Designing a minibinder for a bacterial Tox-REase-5 domain

The binder covers a patch of a bacterial Tox-REase-5 domain-containing protein where strands, loops and the end of a helix meet, mixing nonpolar side chains with charged ones. The starting design is a helical minibinder of 71 residues. All structures and binding effects here come from computer modelling, with none measured in the laboratory.

Target: MSARSAAYQSRITGRPADINYVVAGVKFDGFDEERGALLEAKGPGYATFVRMGGSDTAKGLVSQAERQLDATSRKLPIEWHFAEEIAALAVIKLFKFRDVTHISVIYTP

Starting binder: DDAEVFARIGARYPRLRGEFARLIIEALQQGSPAAAAILDRYFAEFRTADGSEESLEELYRRMRDDLRAAR

This is the structural model for those sequences.
Amino acid sequence: MSARSAAYQSRITGRPADINYVVAGVKFDGFDEERGALLEAKGPGYATFVRMGGSDTAKGLVSQAERQLDATSRKLPIEWHFAEEIAALAVIKLFKFRDVTHISVIYTP
Amino acid sequence: DDAEVFARIGARYPRLRGEFARLIIEALQQGSPAAAAILDRYFAEFRTADGSEESLEELYRRMRDDLRAAR
């Protein structure tokens, strides 16, 4: 994990980047106990890779999202925070195309 | 939708939101068919509860106790 990605993850979760939260064997970057939301932080560098729905990066993001939804049985909110607006918008389109629902995709500069 | 049920409880009773989330995570981490059935039953009960804080606290305690007994 790059230093910029680690710094972003720590800013989103409020915890060191080497700490994560595991639910049913699936990793989340964090958990906001007050809001009851599981957190994923996608730092800089995603914008170029996710605009193509068939790319390995795009397939990997969909796979990660599906594992997270299965792990929580869709009973808890999941938030994906992106450092880059273009990446957030691309993932919103990707998730619509692949019928990935129940994850909030958020631009968090 | 089960995430919507959780969000509704959290919006009305923010004090209980974190406790419910931790309990749901405990149940998901047990991973047994019994824990899954308990979760589904209590989410159905949360949908039909009268919405008072007292009734939701009672459902929380029953859910917690049932999950612990199922370990």
């Amino acid at each position: 994990m790059s230093a910029r990605s680690a710094a972003y993850q720590s800013r989103i979760t409020g915890r060191p980047a080497d700490i994560n939260y595991v639910v049913a064997g699936v990793k989340f970057d964090g958990f906001d106990e007050e809001r009851g939301a599981l957190l994923e932080a996608k730092g800089p560098g995603y914008a170029t890779f996710v605009r193509m729905g068939g790319s390995d990066t795009a397939k990997g993001l969909v796979s990660q999202a599906e594992r997270q939804l299965d792990a929580t049985s869709r009973k808890l909110p999941i938030e994906w925070h992106f450092a880059e607006e273009i990446a957030a918008l691309a993932v919103i389109k990707l998730f619509k195309f692949r019928d990935v629902t129940h994850i909030s995709v958020i631009y968090t500069p | 939708d089960d995430a919507e049920v959780f969000a509704r409880i959290g919006a009305r009773y923010p004090r209980l939101r974190g406790e419910f989330a931790r309990l749901i995570i405990e149940a998901l981490q047990q991973g047994s068919p019994a824990a899954a059935a308990i979760l589904d039953r209590y989410f159905a009960e949360f949908r039909t509860a009268d919405g008072s804080e007292e009734s939701l606290e009672e459902l929380y305690r029953r859910m917690r106790d049932d999950l612990r007994a199922a370990r």

Each trial alters the template, meaning the leading design at that point, and is compared with it. All changes are to binder residues.

Q: Binder Q29, in helix 2, hydrogen bonds to the backbone of target V22. What does Q29N do?

A: It is expected to enhance affinity greatly, and joins the template. Asparagine bonds to the backbone of both target V22 and A24. The shorter arm probably positions its amide to meet both groups.

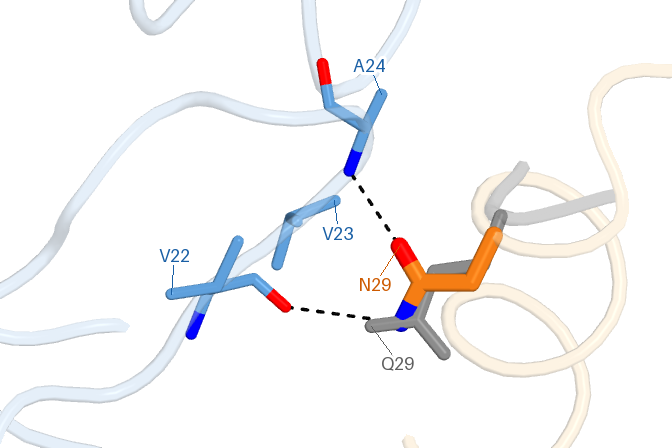
Q29N beside target V22, V23 and A24, with the old side chain gray, the new one orange and target residues blue. In every panel, a dashed line is a polar contact in that particular model; a bond that most other predictions lack is treated as absent in the text.

Q: Binder F6, in helix 1, rests against target G36, L76 and P77, while R17, in helix 2, touches target R35. How do F6Y and R17K fare together?

A: The pair scores below the template and is dropped. K17 still meets R35, but Y6 loses G36, and binder A3 loses its backbone hydrogen bond to target R74. The added hydroxyl may fit poorly, though neither change is tested alone.

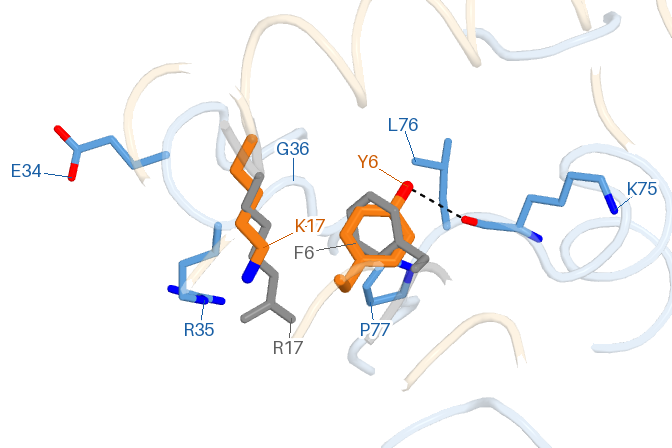
F6Y and R17K with target E34, R35, G36, K75, L76 and P77.

Q: Binder A3, in helix 1, meets the target through a backbone hydrogen bond to R74. What follows from A3L?

A: The change is computed to be favorable and is kept. Leucine reaches target L76, P77 and H102, probably burying surface that alanine is too small to cover.

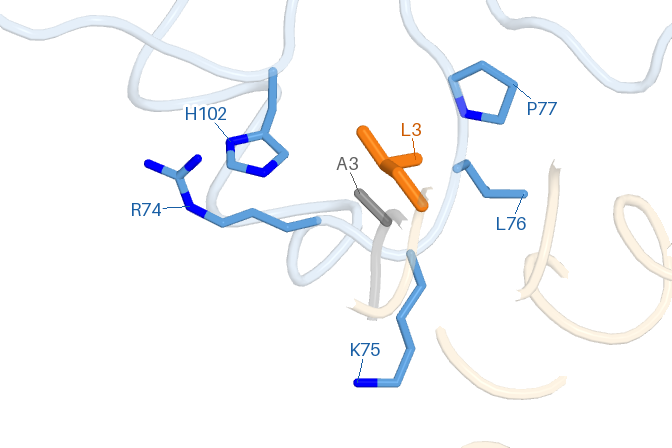
A3L with target R74, K75, L76, P77 and H102.

Q: Binder Y60, in helix 4, has no consistent contact with the target. Does Y60F matter?

A: It is predicted to be advantageous and enters the template. Phenylalanine also stays clear of the target, so contacts do not explain the gain.

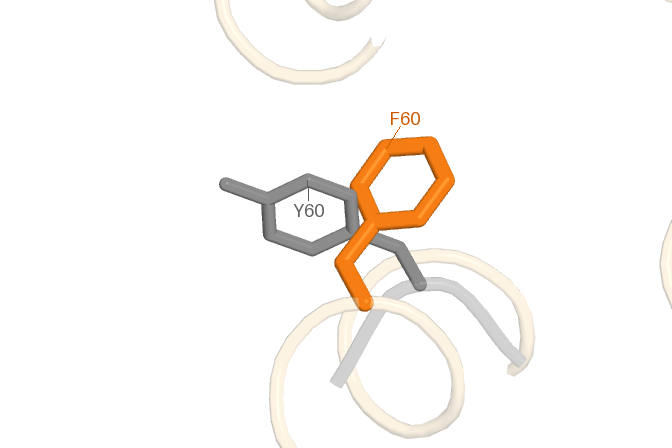
Y60F, with no target residue near enough to draw.

Q: Binder D1, at the chain's start, hydrogen bonds to target H102, and L39, in helix 3, lies against target K75. What about D1Y with L39F?

A: Together they are expected to reduce affinity, so neither is kept. Y1 trades the hydrogen bond for contact with target R74 and H102, and F39 stays against K75. Binder G18 gains a backbone bond to target E33, but binder D40 loses its salt bridge to K75. The lost polar contacts may outweigh the gains.

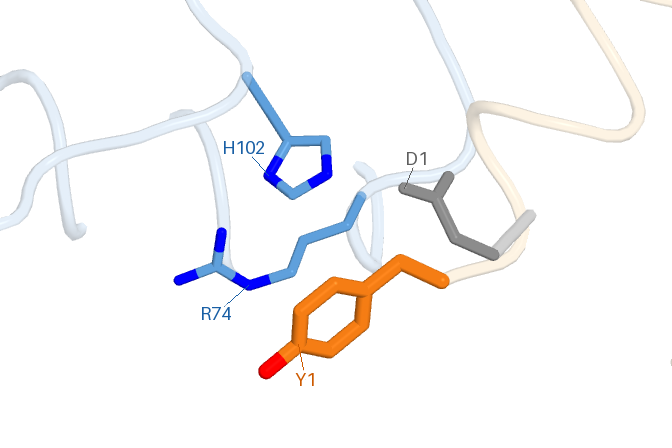
D1Y with target R74 and H102.

Q: In the current template, binder N29 hydrogen bonds to the backbone of target A24. How does N29V compare?

A: It is computed to be unfavorable, and asparagine stays. Valine only grazes target V22, V23 and A24, and binder I25 loses contact with V23. The likely problem is that valine's side chain cannot form hydrogen bonds.

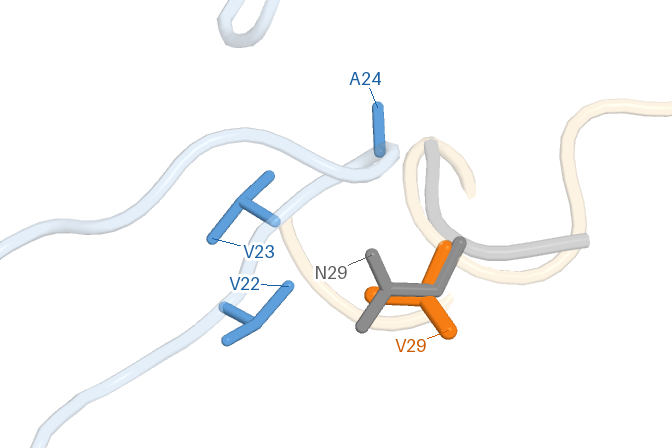
N29V with target V22, V23 and A24.

Q: Binder A21, in helix 2, sits against target F31 and G36. What is the effect of A21K?

A: It is predicted to destabilize the complex severely and is discarded. Lysine touches target F31 and L76 and forms a salt bridge with E33, but loses G36, while binder R22 loses F31. A long, charged side chain probably crowds this snug site, which the new salt bridge cannot offset.

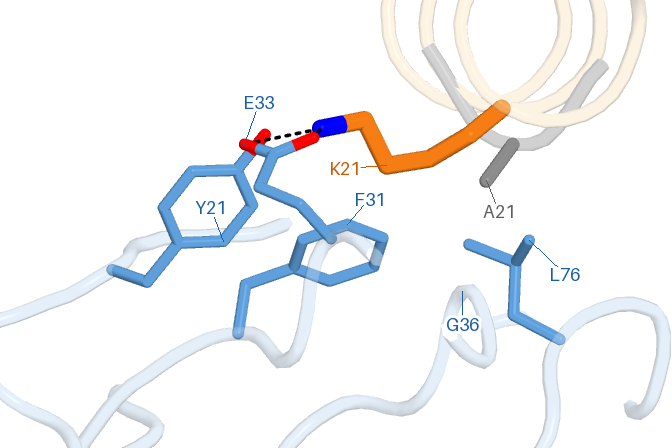
A21K with target Y21, F31, E33, G36 and L76.

Q: Binder D2, in helix 1, and D40, in helix 3, both form salt bridges with target K75. What happens with D2W and D40E?

A: The pair scores about level with the template, which stands. Both salt bridges disappear: W2 lies against K75, while E40 has no lasting target contact. Tryptophan's broad ring may compensate along the lysine's hydrocarbon stem, although several other contacts also shift.

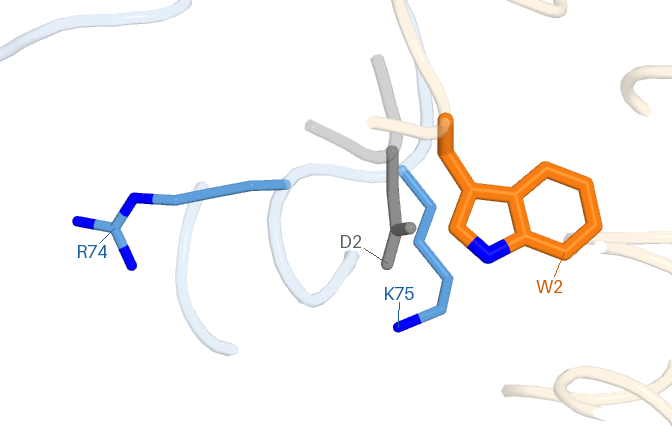
D2W with target R74 and K75.

Q: Binder R17 touches target R35, while A49, in a loop, has no regular target contact. How do R17V and A49L perform?

A: They are predicted to stabilize the complex, and both carry forward. V17 keeps the R35 contact, and L49 remains off the interface. Removing a positive charge beside R35 may relieve repulsion, but the credit cannot be assigned to either change.

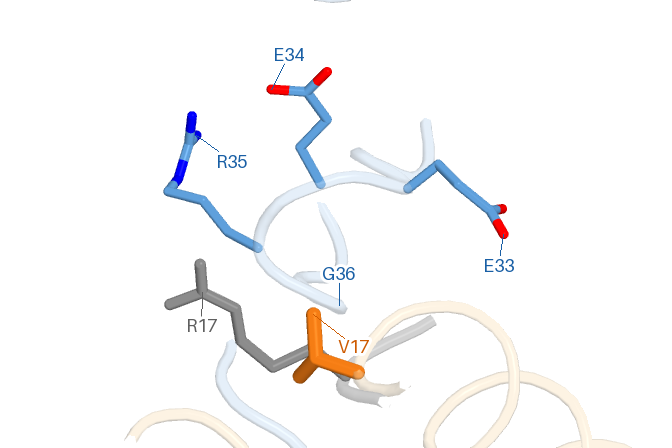
R17V with target E33, E34, R35 and G36.

Q: Binder L28, in helix 2, contacts target V23 and T72, and F43, in helix 3, leans on target K75. What comes of L28V with F43G?

A: The pair scores far below the template and is rejected. V28 merely skims its surroundings, and G43 leaves K75. Binder L3, N29 and D40 lose their bonds to target R74, V22 and K75, respectively. Shrinking both side chains probably removes support, and glycine may also loosen its helix.

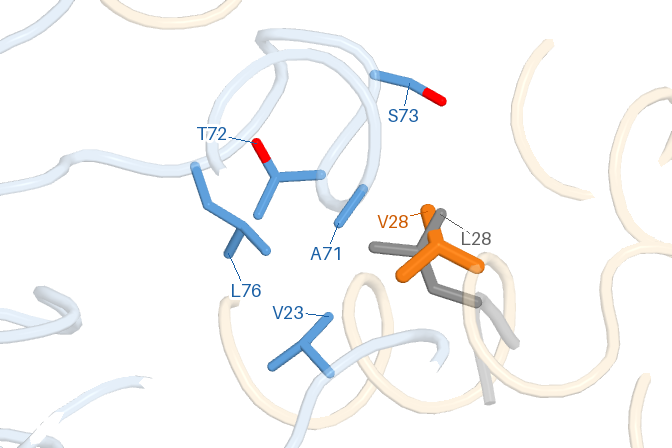
L28V with target V23, A71, T72, S73 and L76.

Q: Binder R22, in helix 2, lies against target F31 and forms a salt bridge with E33. What does R22Q do?

A: It is predicted to be tolerated, with no clear gain, so arginine remains. Glutamine keeps the F31 contact without the salt bridge, suggesting that the charge is dispensable.

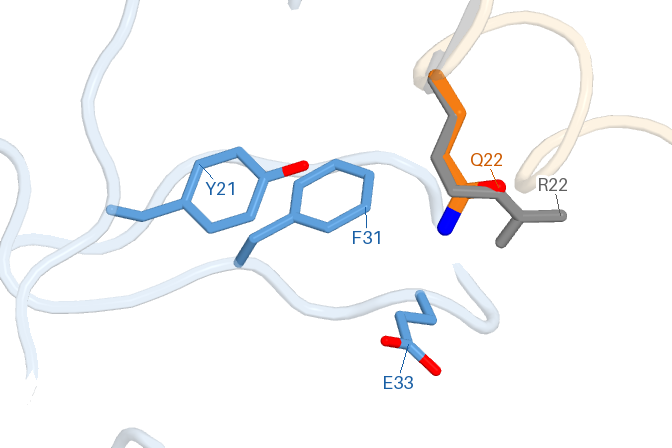
R22Q with target Y21, F31 and E33.

Q: Binder E19, in helix 2, just brushes target E33, the salt-bridge partner of R22. How does E19D with R22K turn out?

A: Predicted affinity is essentially unchanged, as is the template. D19 loses its faint contact, while K22 preserves both the F31 contact and the E33 salt bridge. Lysine, also long and positive, appears to do arginine's job.

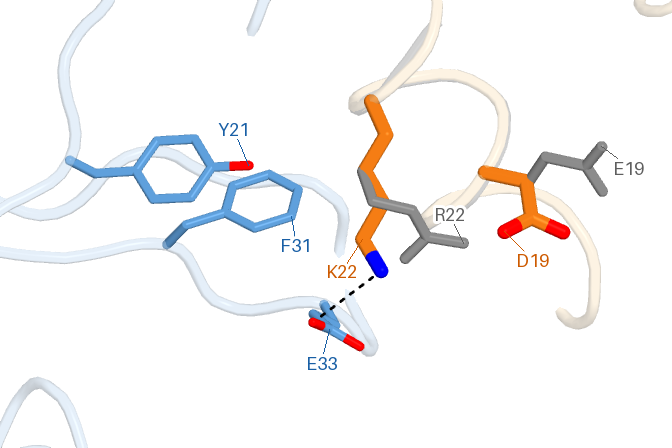
R22K and E19D with target Y21, F31 and E33.

Q: Binder L28 spans target V23 and T72. What happens with L28P?

A: It is predicted to be highly damaging and is set aside. Proline makes no sustained target contact, and binder L3 and N29 lose their hydrogen bonds to target R74 and V22. It probably both vacates leucine's site and distorts helix 2, since it lacks a backbone NH.

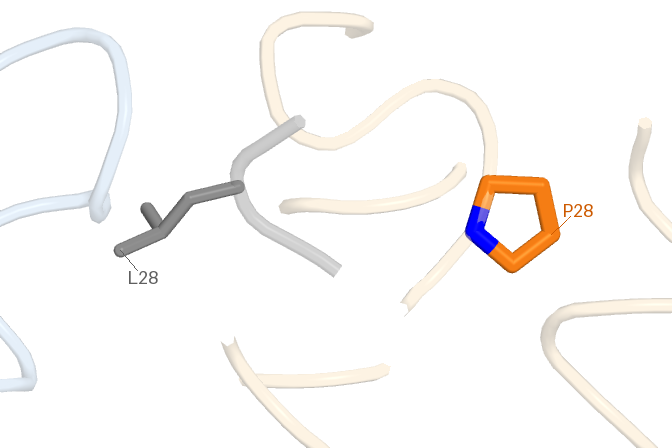
L28P, with the earlier binder overlaid on the new pose and no target residue near enough to draw.

Q: Binder R22 engages target F31 and E33. How does R22N fare?

A: It is expected to reduce affinity sharply and is not adopted. The binder is modelled in a different pose, where N22 hydrogen bonds to target T57. Asparagine may be too short to hold F31 as arginine, lysine and glutamine do, though the altered pose makes this uncertain.

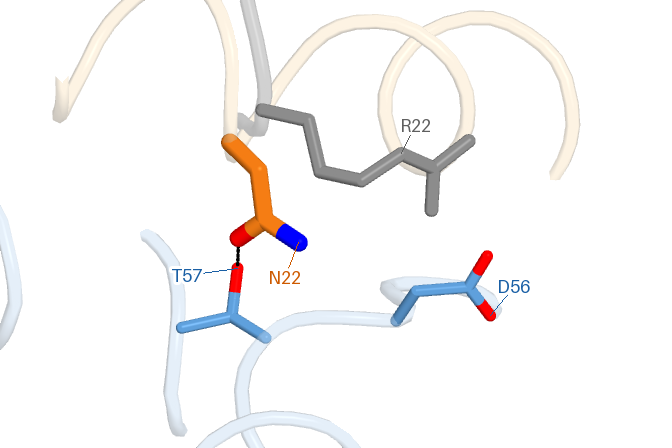
R22N with target D56 and T57, the earlier binder overlaid on the new pose.

Q: Binder L28 offers a nonpolar surface to target V23 and T72. What is the result of L28Q?

A: It is computed to be roughly neutral, and leucine stays. Glutamine contacts target A71 and T72 and hydrogen bonds to S73 and the A71 backbone. These bonds plausibly balance the loss of its V23 contact and of binder N29's bond to target V22.

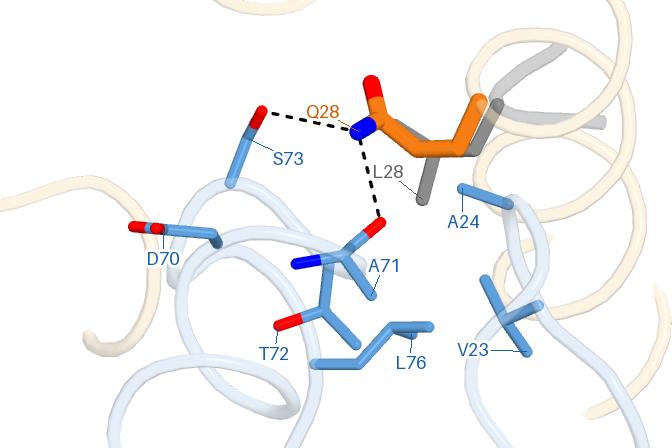
L28Q with target V23, A24, D70, A71, T72, S73 and L76.

Q: Binder I24, in helix 2, presses against target L76. What does I24V do?

A: It scores below the template, so isoleucine is retained. Valine still touches L76, but binder L3 loses its backbone bond to target R74. With one carbon fewer, valine probably supports this target loop less well.

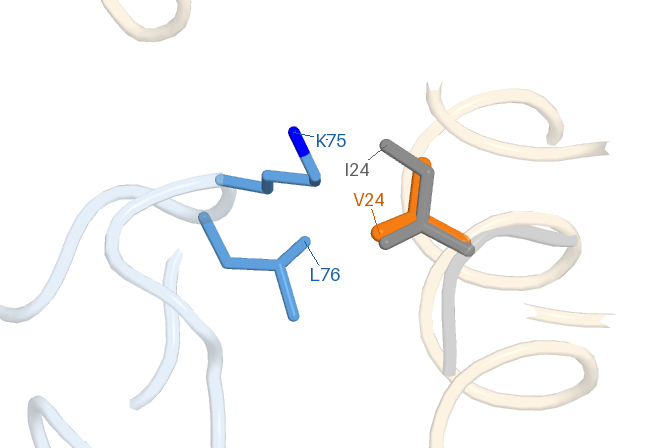
I24V with target K75 and L76.

Q: Binder L3 touches target L76, P77 and H102 and bonds to the R74 backbone, while N29 bonds to the backbone of target V22 and A24. What about L3F with N29K?

A: The combination is computed to be strongly unfavorable and is left out. F3 gains side-chain contact with target L69 and R74 but loses P77, while K29 only glances off target Y21 and V22. Losing asparagine's hydrogen bonds is a plausible cause, as with N29V, though L3F may contribute.

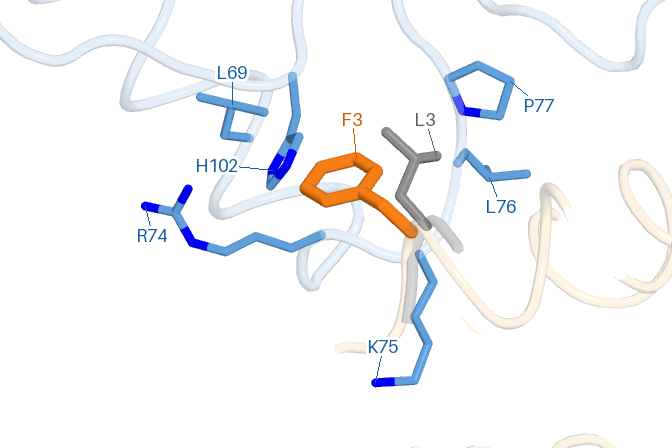
L3F with target L69, R74, K75, L76, P77 and H102.

The best design overall carries A3L, R17V, Q29N, A49L and Y60F. It scores far above the starting binder, and its interface is modelled with confidence.

Final binder: DDLEVFARIGARYPRLVGEFARLIIEALNQGSPAAAAILDRYFAEFRTLDGSEESLEELFRRMRDDLRAAR

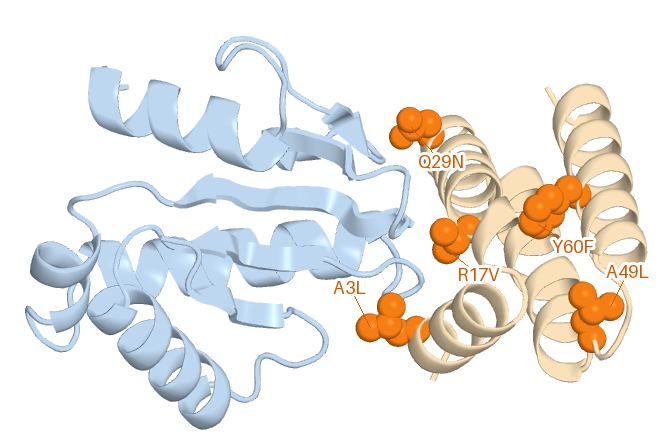
The final complex, with the target pale blue, the binder pale orange and side chains that differ from the start as orange spheres.

The predictions favor a nonpolar center over target F31, L76 and P77, supplied by binder L3, F6, A21, I24 and I25. Position 3 does better with leucine than alanine, 24 with isoleucine than valine, and 21 with small alanine than lysine. At the edge, they favor asparagine at binder position 29, bonding to the backbone of target V22 and A24.

Binder position 22 appears to need enough length to reach target F31, with charge optional, while 28 accepts leucine or glutamine beside target T72. Binder D2, L39, D40 and F43 surround target K75, although its salt bridges seem replaceable. Valine at 17 is favored, but is tested only alongside A49L. The models argue against crowding position 21, shortening 22 to asparagine, placing proline at 28, shrinking 28 and 43 together, or giving up the hydrogen bonds at 29.